# Nanobody design against a Brassicaceae malectin-like domain-containing protein

Target sequence: MAVSPLIKFFCLINAKTAMIPTNASQTLNLDWILNNITAQSYIYMHFAEIQNLEANQIREFNITYNGGLLWYDFFRPSKLSTTIIYNPRAVSSPDGKFNFTFTVTGNSSLPPLINGLEIYSLGFFTA

Starting nanobody (both chains numbered sequentially, with no antibody scheme): DVQLVESGGGLVQPGGSLRLSCAASESIAGLNRVAWYRQGPGEQRELVAVITNDGTINYADSVKGRFTISRDNAKNMVYLLMSNLRPEDTAVYYCNRAAIGPWGQGTQVTVSS

Here is the predicted structure of the unmutated complex.
């Protein structure tokens, strides 16, 4: 995925580990705000299973954003490789805020996770 | 960019059966999951059935016992066999690998006596 013009916002979370919920809840939240409320973004979310799952363990979750808009559902991270989930068309938010929620499905015995996040925002390029 | 194309819709009487097909432009063995959704007139799109790469299947409560999702990796096809169809199953049916889109044109199913 190419980003043009050249103004970008880059955020990388540690790929060896994962961000998981900080309490007993089965929900992970990620929030950020763009200063330019008209900016369109491409959001690349990186997922990999970080543990060997026992036969009775399933990690499966839905990803929603900004008041329940569906990003992906019934997602299971792979131990074998990193899966990248990204929007095929640029997205924007009326107030520049992005609120992503990761919520386990009824099949899941493990909390959600995310291993990396990259955010690319379109801007004006002047030479 | 994997293209998924829906087909197999049509007009059927209540109690009838229909098999929908979802043809992929690339191998489906590498897809995390494929799902069928439907959208009736004036309604929001709703999940109907999902099959993951490991073969796990989920159905919406409204279709359990009547619909069967399956896949054929050799043919790059995902199917939805719909049995005992009801008027409330009337909708445009879509198959998709990611809920964010993009969405295809779908295939119309009309259940009418």
């Amino acid at each position: 995925m190419a980003v043009s013009p050249l103004i970008k916002f880059f955020c990388l979370i540690n790929a060896k580990t994962a961000m998981i919920p900080t309490n007993a809840s089965q929900t992970l939240n990620l929030d950020w705000i763009l200063n330019n409320i008209t900016a369109q973004s491409y959001i690349y979310m990186h997922f990999a299973e970080i543990q060997n799952l026992e036969a009775n363990q399933i990690r499966e979750f839905n990803i929603t954003y900004n008041g329940g808009l569906l990003w992906y559902d019934f997602f299971r991270p792979s131990k074998l490789s990193t899966t990248i989930i990204y929007n095929p068309r640029a997205v924007s938010s009326p107030d520049g805020k992005f609120n992503f929620t990761f919520t386990v499905t009824g099949n899941s015995s493990l909390p959600p996770l995310i291993n990396g996040l990259e955010i690319y925002s379109l801007g004006f390029f002047t030479a | 960019d994997v293209q998924l194309v829906e087909s197999g819709g049509g007009l059927v009487q209540p109690g009838g059966s229909l098999r929908l097909s979802c043809a992929a432009s690339e191998s489906i063995a590498g897809l995390n999951r494929v799902a069928w959704y439907r959208q009736g007139p004036g309604e929001q799109r709703e999940l109907v059935a999902v099959i993951t790469n490991d073969g796990t299947i989920n159905y919406a409560d409204s279709v359990k016992g009547r619909f069967t999702i399956s896949r054929d990796n050799a043919k790059n096809m995902v199917y939805l066999l719909m049995s005992n169809l009801r008027p409330e199953d009337t909708a445009v049916y879509y198959c998709n690998r990611a809920a964010i889109g993009p969405w295809g044109q779908g295939t119309q199913v009309t259940v009418s006596s």

All structures and outcomes here are a model's predictions, and none was verified by experiment.

## Round 1: R33L, V50M, D54Y

The R33L/V50M/D54Y variant lost predicted affinity against the starting design and was dropped. It had no reliable pose. Binder R33 and D54 had formed salt bridges with target D73 and R76, while binder V50 lay against target F74. Removing both charge pairs may have hurt, but the three swaps could not be separated.

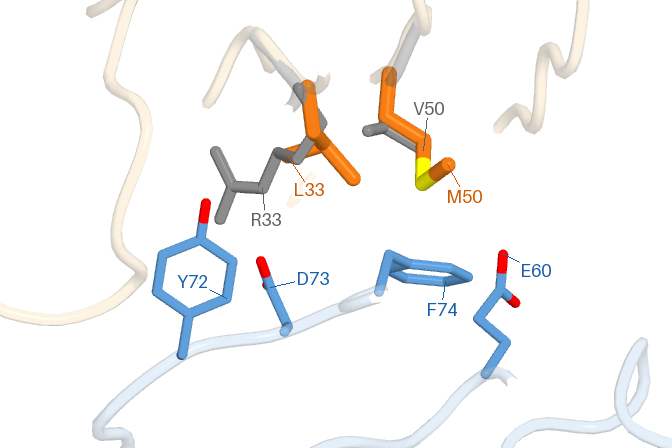
R33L and V50M overlaid on the earlier pose near target E60, Y72, D73 and F74, with old side chains gray, new ones orange and target residues blue. In every panel, a dashed line is a polar contact in that particular model; the text goes by what most predictions agree on, which may be fewer bonds.

## Round 2: R97F, A99G

As predicted by the model, R97F with A99G was a loss for binding, so the starting design stayed. In CDR3, R97 had hydrogen-bonded to target Y72 through its backbone, and A99 had rested on target L70. The variant could not be placed confidently. Glycine removes a methyl group and loosens a loop, either of which might have contributed.

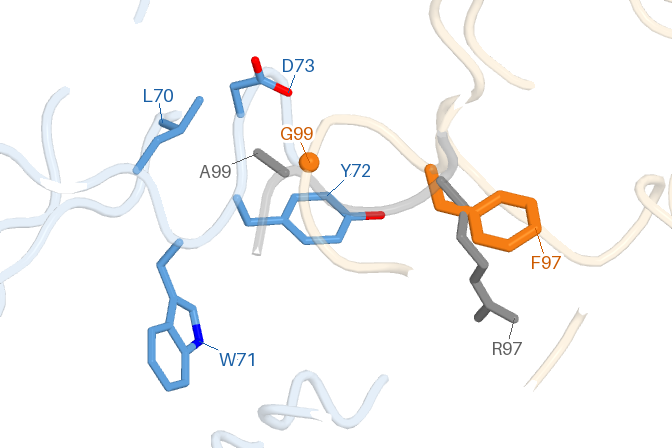
A99G and R97F overlaid on the earlier pose beside target L70, W71, Y72 and D73.

## Round 3: G30S, N58S, I100P

Adding G30S, N58S and I100P was expected to weaken binding, and they were discarded. No dependable pose emerged. Binder G30 had made no lasting contact, N58 had touched target F74 and N107, and I100 had paired its backbone with target W71. Proline lacks an amide hydrogen and could have disrupted that pairing, though it was not tested alone.

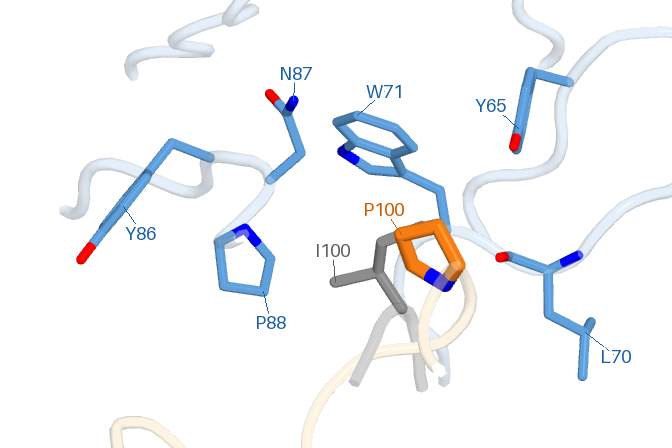
I100P among target Y65, L70, W71, Y86, N87 and P88.

## Round 4: I100A

The modeled complex suggested that I100A loosened binding, and the starting design was retained. Binder I100 had nestled against target W71, N87 and P88; with alanine, the pose became uncertain. Alanine can still make backbone hydrogen bonds, so this single swap pointed to a need for isoleucine's hydrophobic bulk.

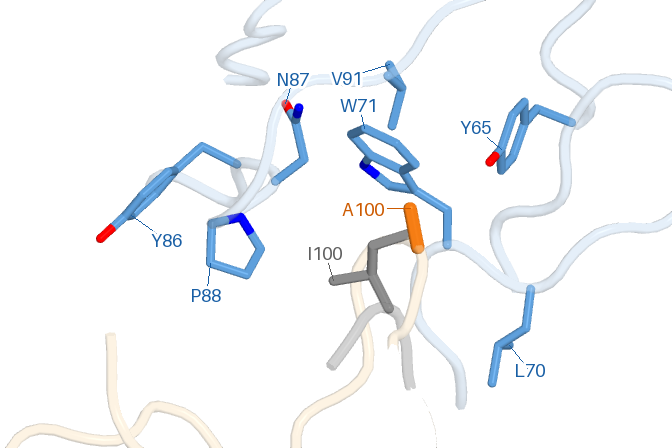
I100A near target Y65, L70, W71, Y86, N87 and P88.

## Round 5: R33K, T52Q, R97Y

R33K, T52Q and R97Y together rendered the nanobody a more potent binder in the prediction, and this became the working design. Binder K33 kept the salt bridge to target D73 and the packing on Y72, exchanging a hydrogen bond to D73's backbone for packing on that residue. Binder Y97 preserved the backbone bond to target Y72.

In CDR2, T52 had only grazed target F74. The longer Q52 hydrogen-bonded to target E60 and the F74 backbone, and leaned on R76. That reach was a plausible source of the gain, although no variant isolated it.

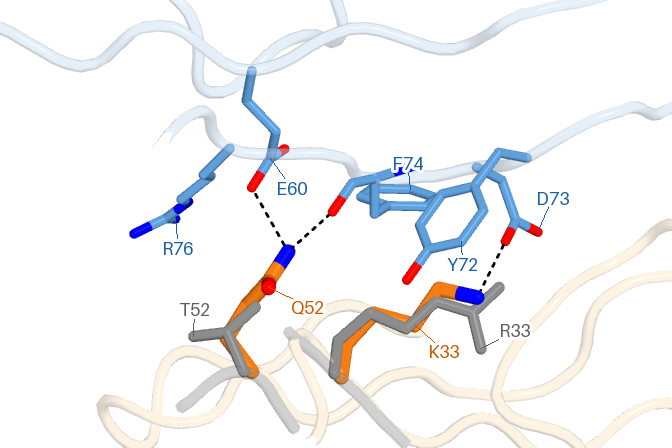
R33K and T52Q facing target E60, Y72, D73, F74 and R76.

## Round 6: V50D, T56E, Y97F

For V50D, T56E and Y97F, the computed call was far worse, and the working design stood. The model found no convincing pose. Binder V50 had packed against target F74, T56 against R76, and Y97 had bonded through its backbone to Y72. A carboxylate suits an aromatic face poorly, making V50D one suspect among the three.

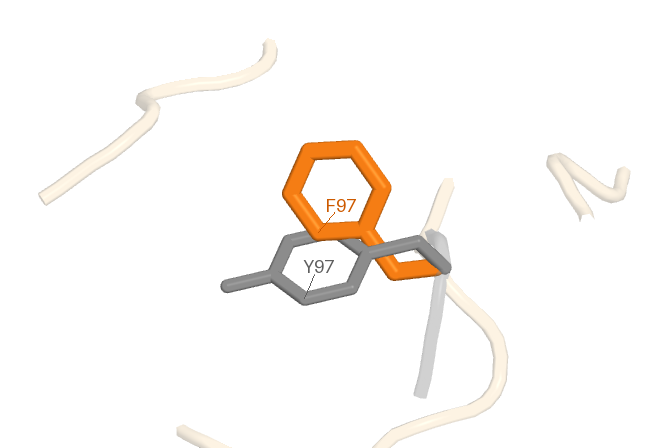
Y97F overlaid on the earlier pose, with no target residue near enough to draw.

## Round 7: Y97F, P102S

The Y97F/P102S variant lost much of its predicted affinity and was set aside. Its pose was unresolved. Binder P102 had sat against target P88, and serine may have left CDR3 less rigid. Every variant carrying F97 had fared poorly, but always alongside other swaps, and the backbone contact at that position did not explain why.

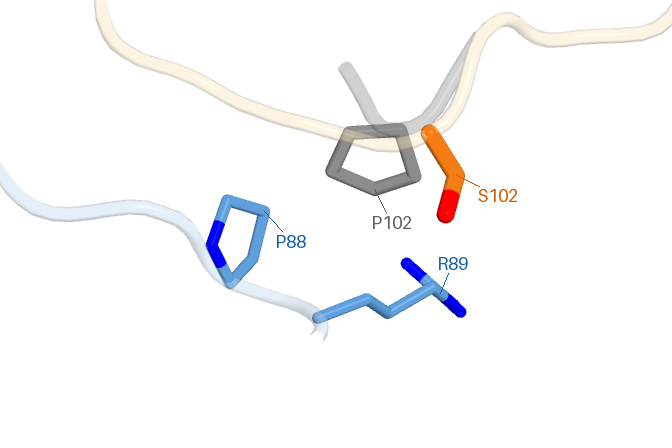
P102S overlaid on the earlier pose next to target P88 and R89.

## Round 8: Y97R, I100G

In the model's view, Y97R with I100G was a large loss for binding, and neither was kept. No trustworthy pose remained. Arginine at binder position 97 had bonded to target Y72 in the starting design, so suspicion fell more on glycine. Like alanine earlier, it removed the bulk that had met target W71, N87 and P88.

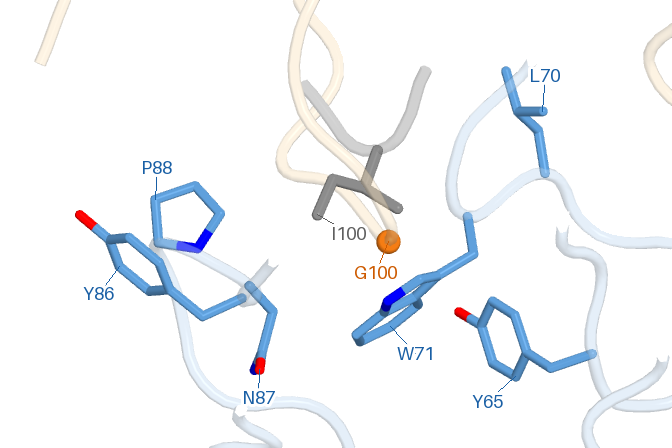
I100G beside target Y65, L70, W71, Y86, N87 and P88.

## Round 9: N32L, Q52T, I100P

Adding N32L, Q52T and I100P was predicted to make binding much weaker, leaving the working design unchanged. The variant had no settled pose. Binder N32 had contacted target F75 and the R76 backbone, Q52 had reached E60 and F74, and I100 had paired with W71. All three swaps put hydrogen bonds at risk, so none could be singled out.

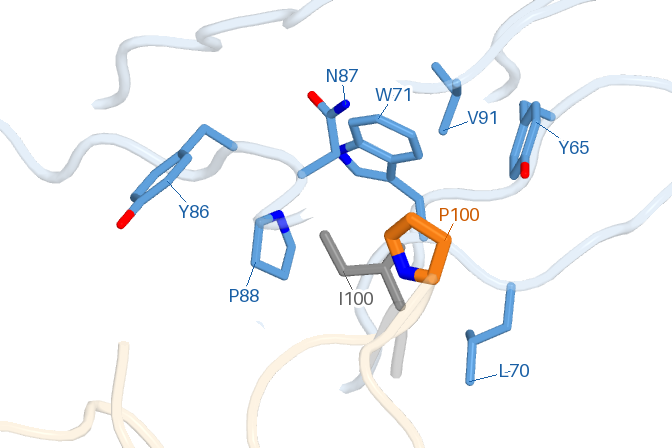
I100P surrounded by target Y65, L70, W71, Y86, N87 and P88.

## Round 10: N58T

The modeled complex suggested that N58T tightened binding, and it joined the working design. Like asparagine, binder T58 packed on target F74 and hydrogen-bonded to N107. Elsewhere, binder A99 picked up contact with target Y72. Threonine's methyl group and preference for strands may have suited the site, though its own contacts did not account for the gain.

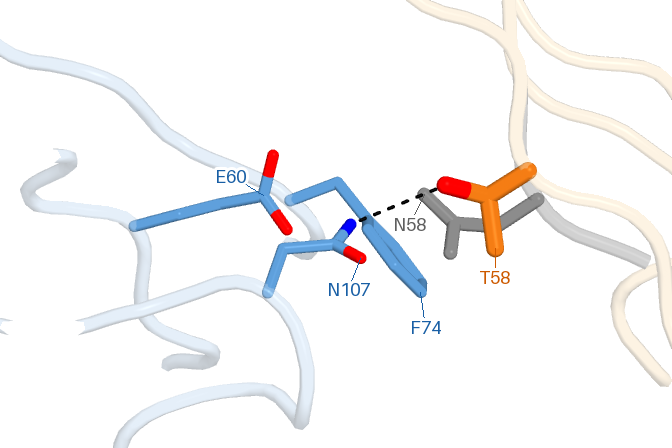
N58T with target E60, F74 and N107.

## Round 11: A98Y

A98Y left the nanobody's predicted binding about the same and was not carried forward. Binder A98 already lay against target Y72. Tyrosine kept that contact and extended to target P88, so there appeared to be room for a ring but little benefit from it.

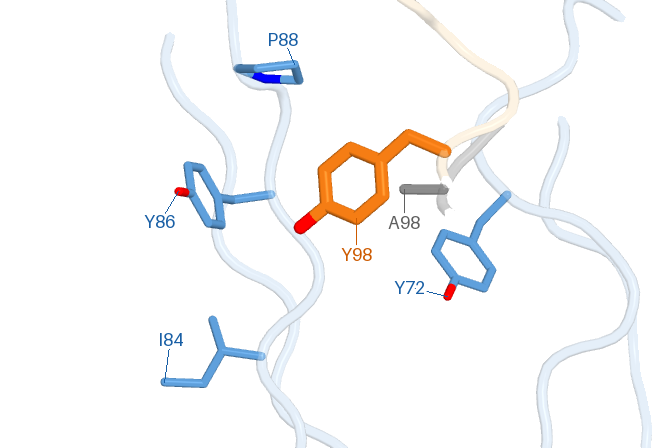
A98Y near target Y72, I84, Y86 and P88.

## Round 12: G30S, T56G

For G30S with T56G, the computed call was far better, and both entered the working design. Binder position 30, in CDR1, still made no stable contact. In CDR2, G56 only brushed target R76, where threonine had packed, and binder D54 now packed there instead. Binder A99 lost its contact with target Y72.

These small shifts hardly explained so large a gain. Glycine may have eased the CDR2 turn, or serine may have steadied CDR1.

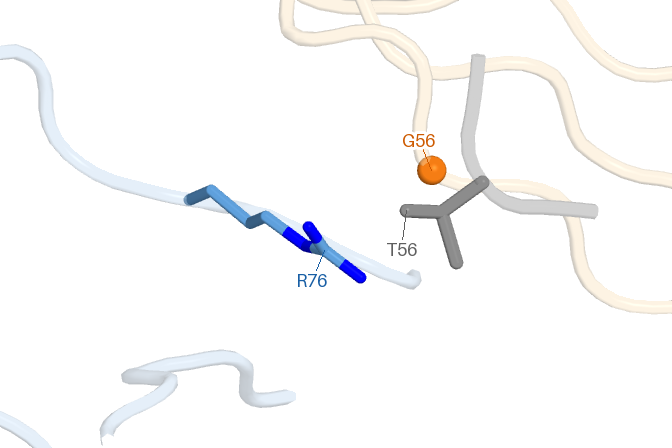
T56G next to target R76.

## Round 13: D54E, P102D

The D54E/P102D variant roughly kept its predicted affinity and was not adopted. Binder D54 had packed on target R76 and formed a salt bridge with it, whereas E54 held no consistent contact. Binder D102 replaced proline's faint touch on target P88 with a salt bridge to R89. One charge pair was exchanged for another with no clear net effect.

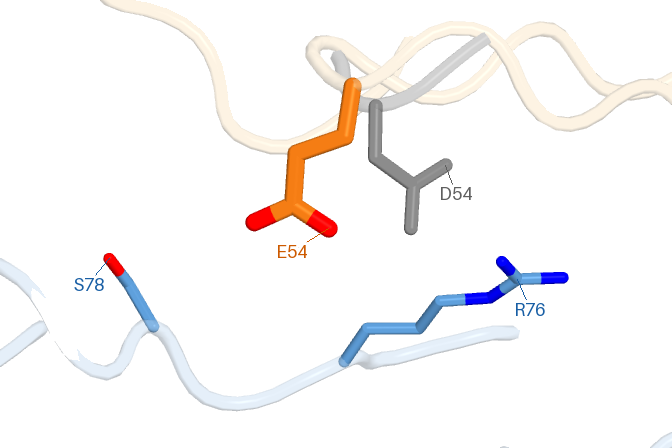
D54E near target R76 and S78.

## Round 14: D54P, Y97I

As modeled, D54P with Y97I was a major loss for binding, and the working design stayed. The complex could not be posed with confidence. Proline removed the charge facing target R76 and may have distorted CDR2. Isoleucine replaced the tyrosine whose backbone had bonded to target Y72. Either could have been responsible.

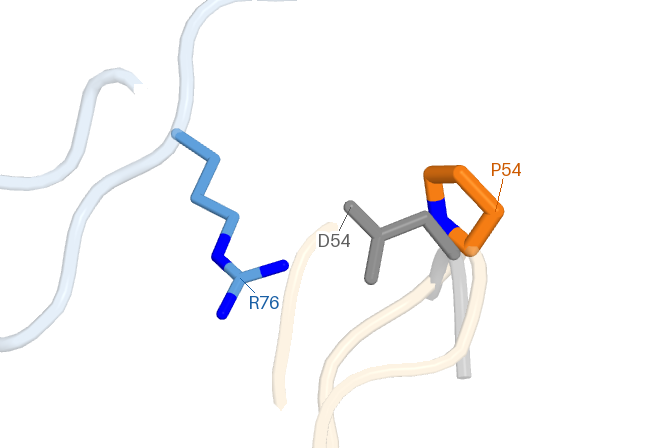
D54P overlaid on the earlier pose by target R76.

## Round 15: D54E

Adding D54E alone was expected to make little difference to binding, so aspartate was retained. Binder E54 again gave up the packing and salt bridge with target R76, this time with no new charge pair to compensate. That bridge therefore seemed dispensable in this design, suggesting that the previous round's loss involved more than breaking it.

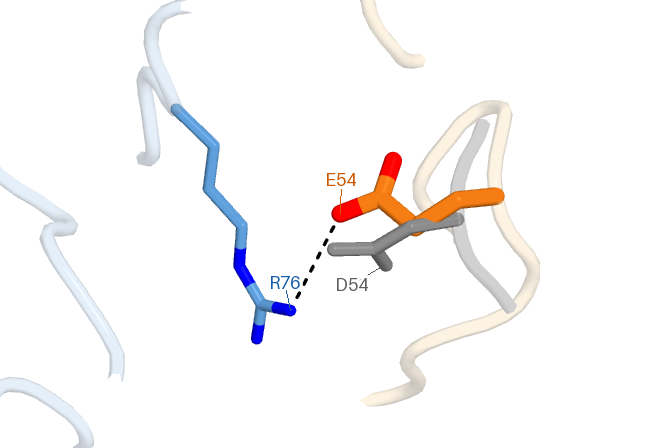
D54E alongside target R76.

## Round 16: N32L, A99Q

The modeled complex suggested that N32L with A99Q greatly loosened binding, and both were dropped. Binder L32 stayed on target F75 and reached T83, but lost asparagine's hydrogen bond to the R76 backbone. Binder Q99 kept contact with target L70 and added packing and hydrogen bonds to D73, while binder D54 stopped packing on target R76.

The new contacts did not bring a better prediction. The lost backbone bond may have mattered, or glutamine may have crowded target D73, which binder K33 and Y37 already engaged.

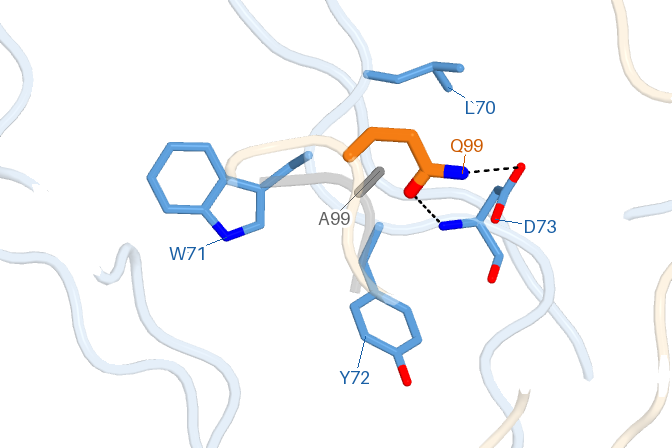
A99Q facing target L70, W71, Y72 and D73.

## The final design

The best design came from round 12 and carried G30S, R33K, T52Q, T56G, N58T and R97Y. It had a confidently modeled interface and was predicted to bind far better than the starting nanobody.

Final sequence: DVQLVESGGGLVQPGGSLRLSCAASESIASLNKVAWYRQGPGEQRELVAVIQNDGGITYADSVKGRFTISRDNAKNMVYLLMSNLRPEDTAVYYCNYAAIGPWGQGTQVTVSS

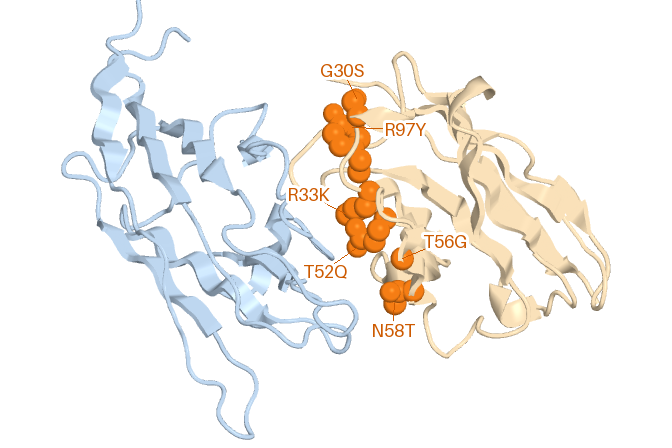
The whole final complex, with the target pale blue, the binder pale orange and side chains that differ from the start as orange spheres.

## What this target wants from a binder

The predictions favored a binder that followed the target from L70 to R76, combining hydrophobic packing with backbone hydrogen bonds. The clearest side-chain preference was for binder I100, against target W71, N87 and P88. Target D73 was met by a positive charge at binder 33 and a hydrogen bond from framework Y37. Target F74 was covered by binder L47, V50 and T58, with threonine preferred over asparagine.

The favored design also had polar N32 and Q52 reaching the target backbone, a small A99 on target L70, and Y97, S30 and G56, although none of these was tested alone. Binder position 98 tolerated alanine or tyrosine, and position 54 either acidic residue.

The predictions argued most directly against shrinking binder I100. Combined swaps also cautioned against proline at binder 54 or 100, leucine at 32 or 33, aspartate at 50, and phenylalanine or isoleucine at 97.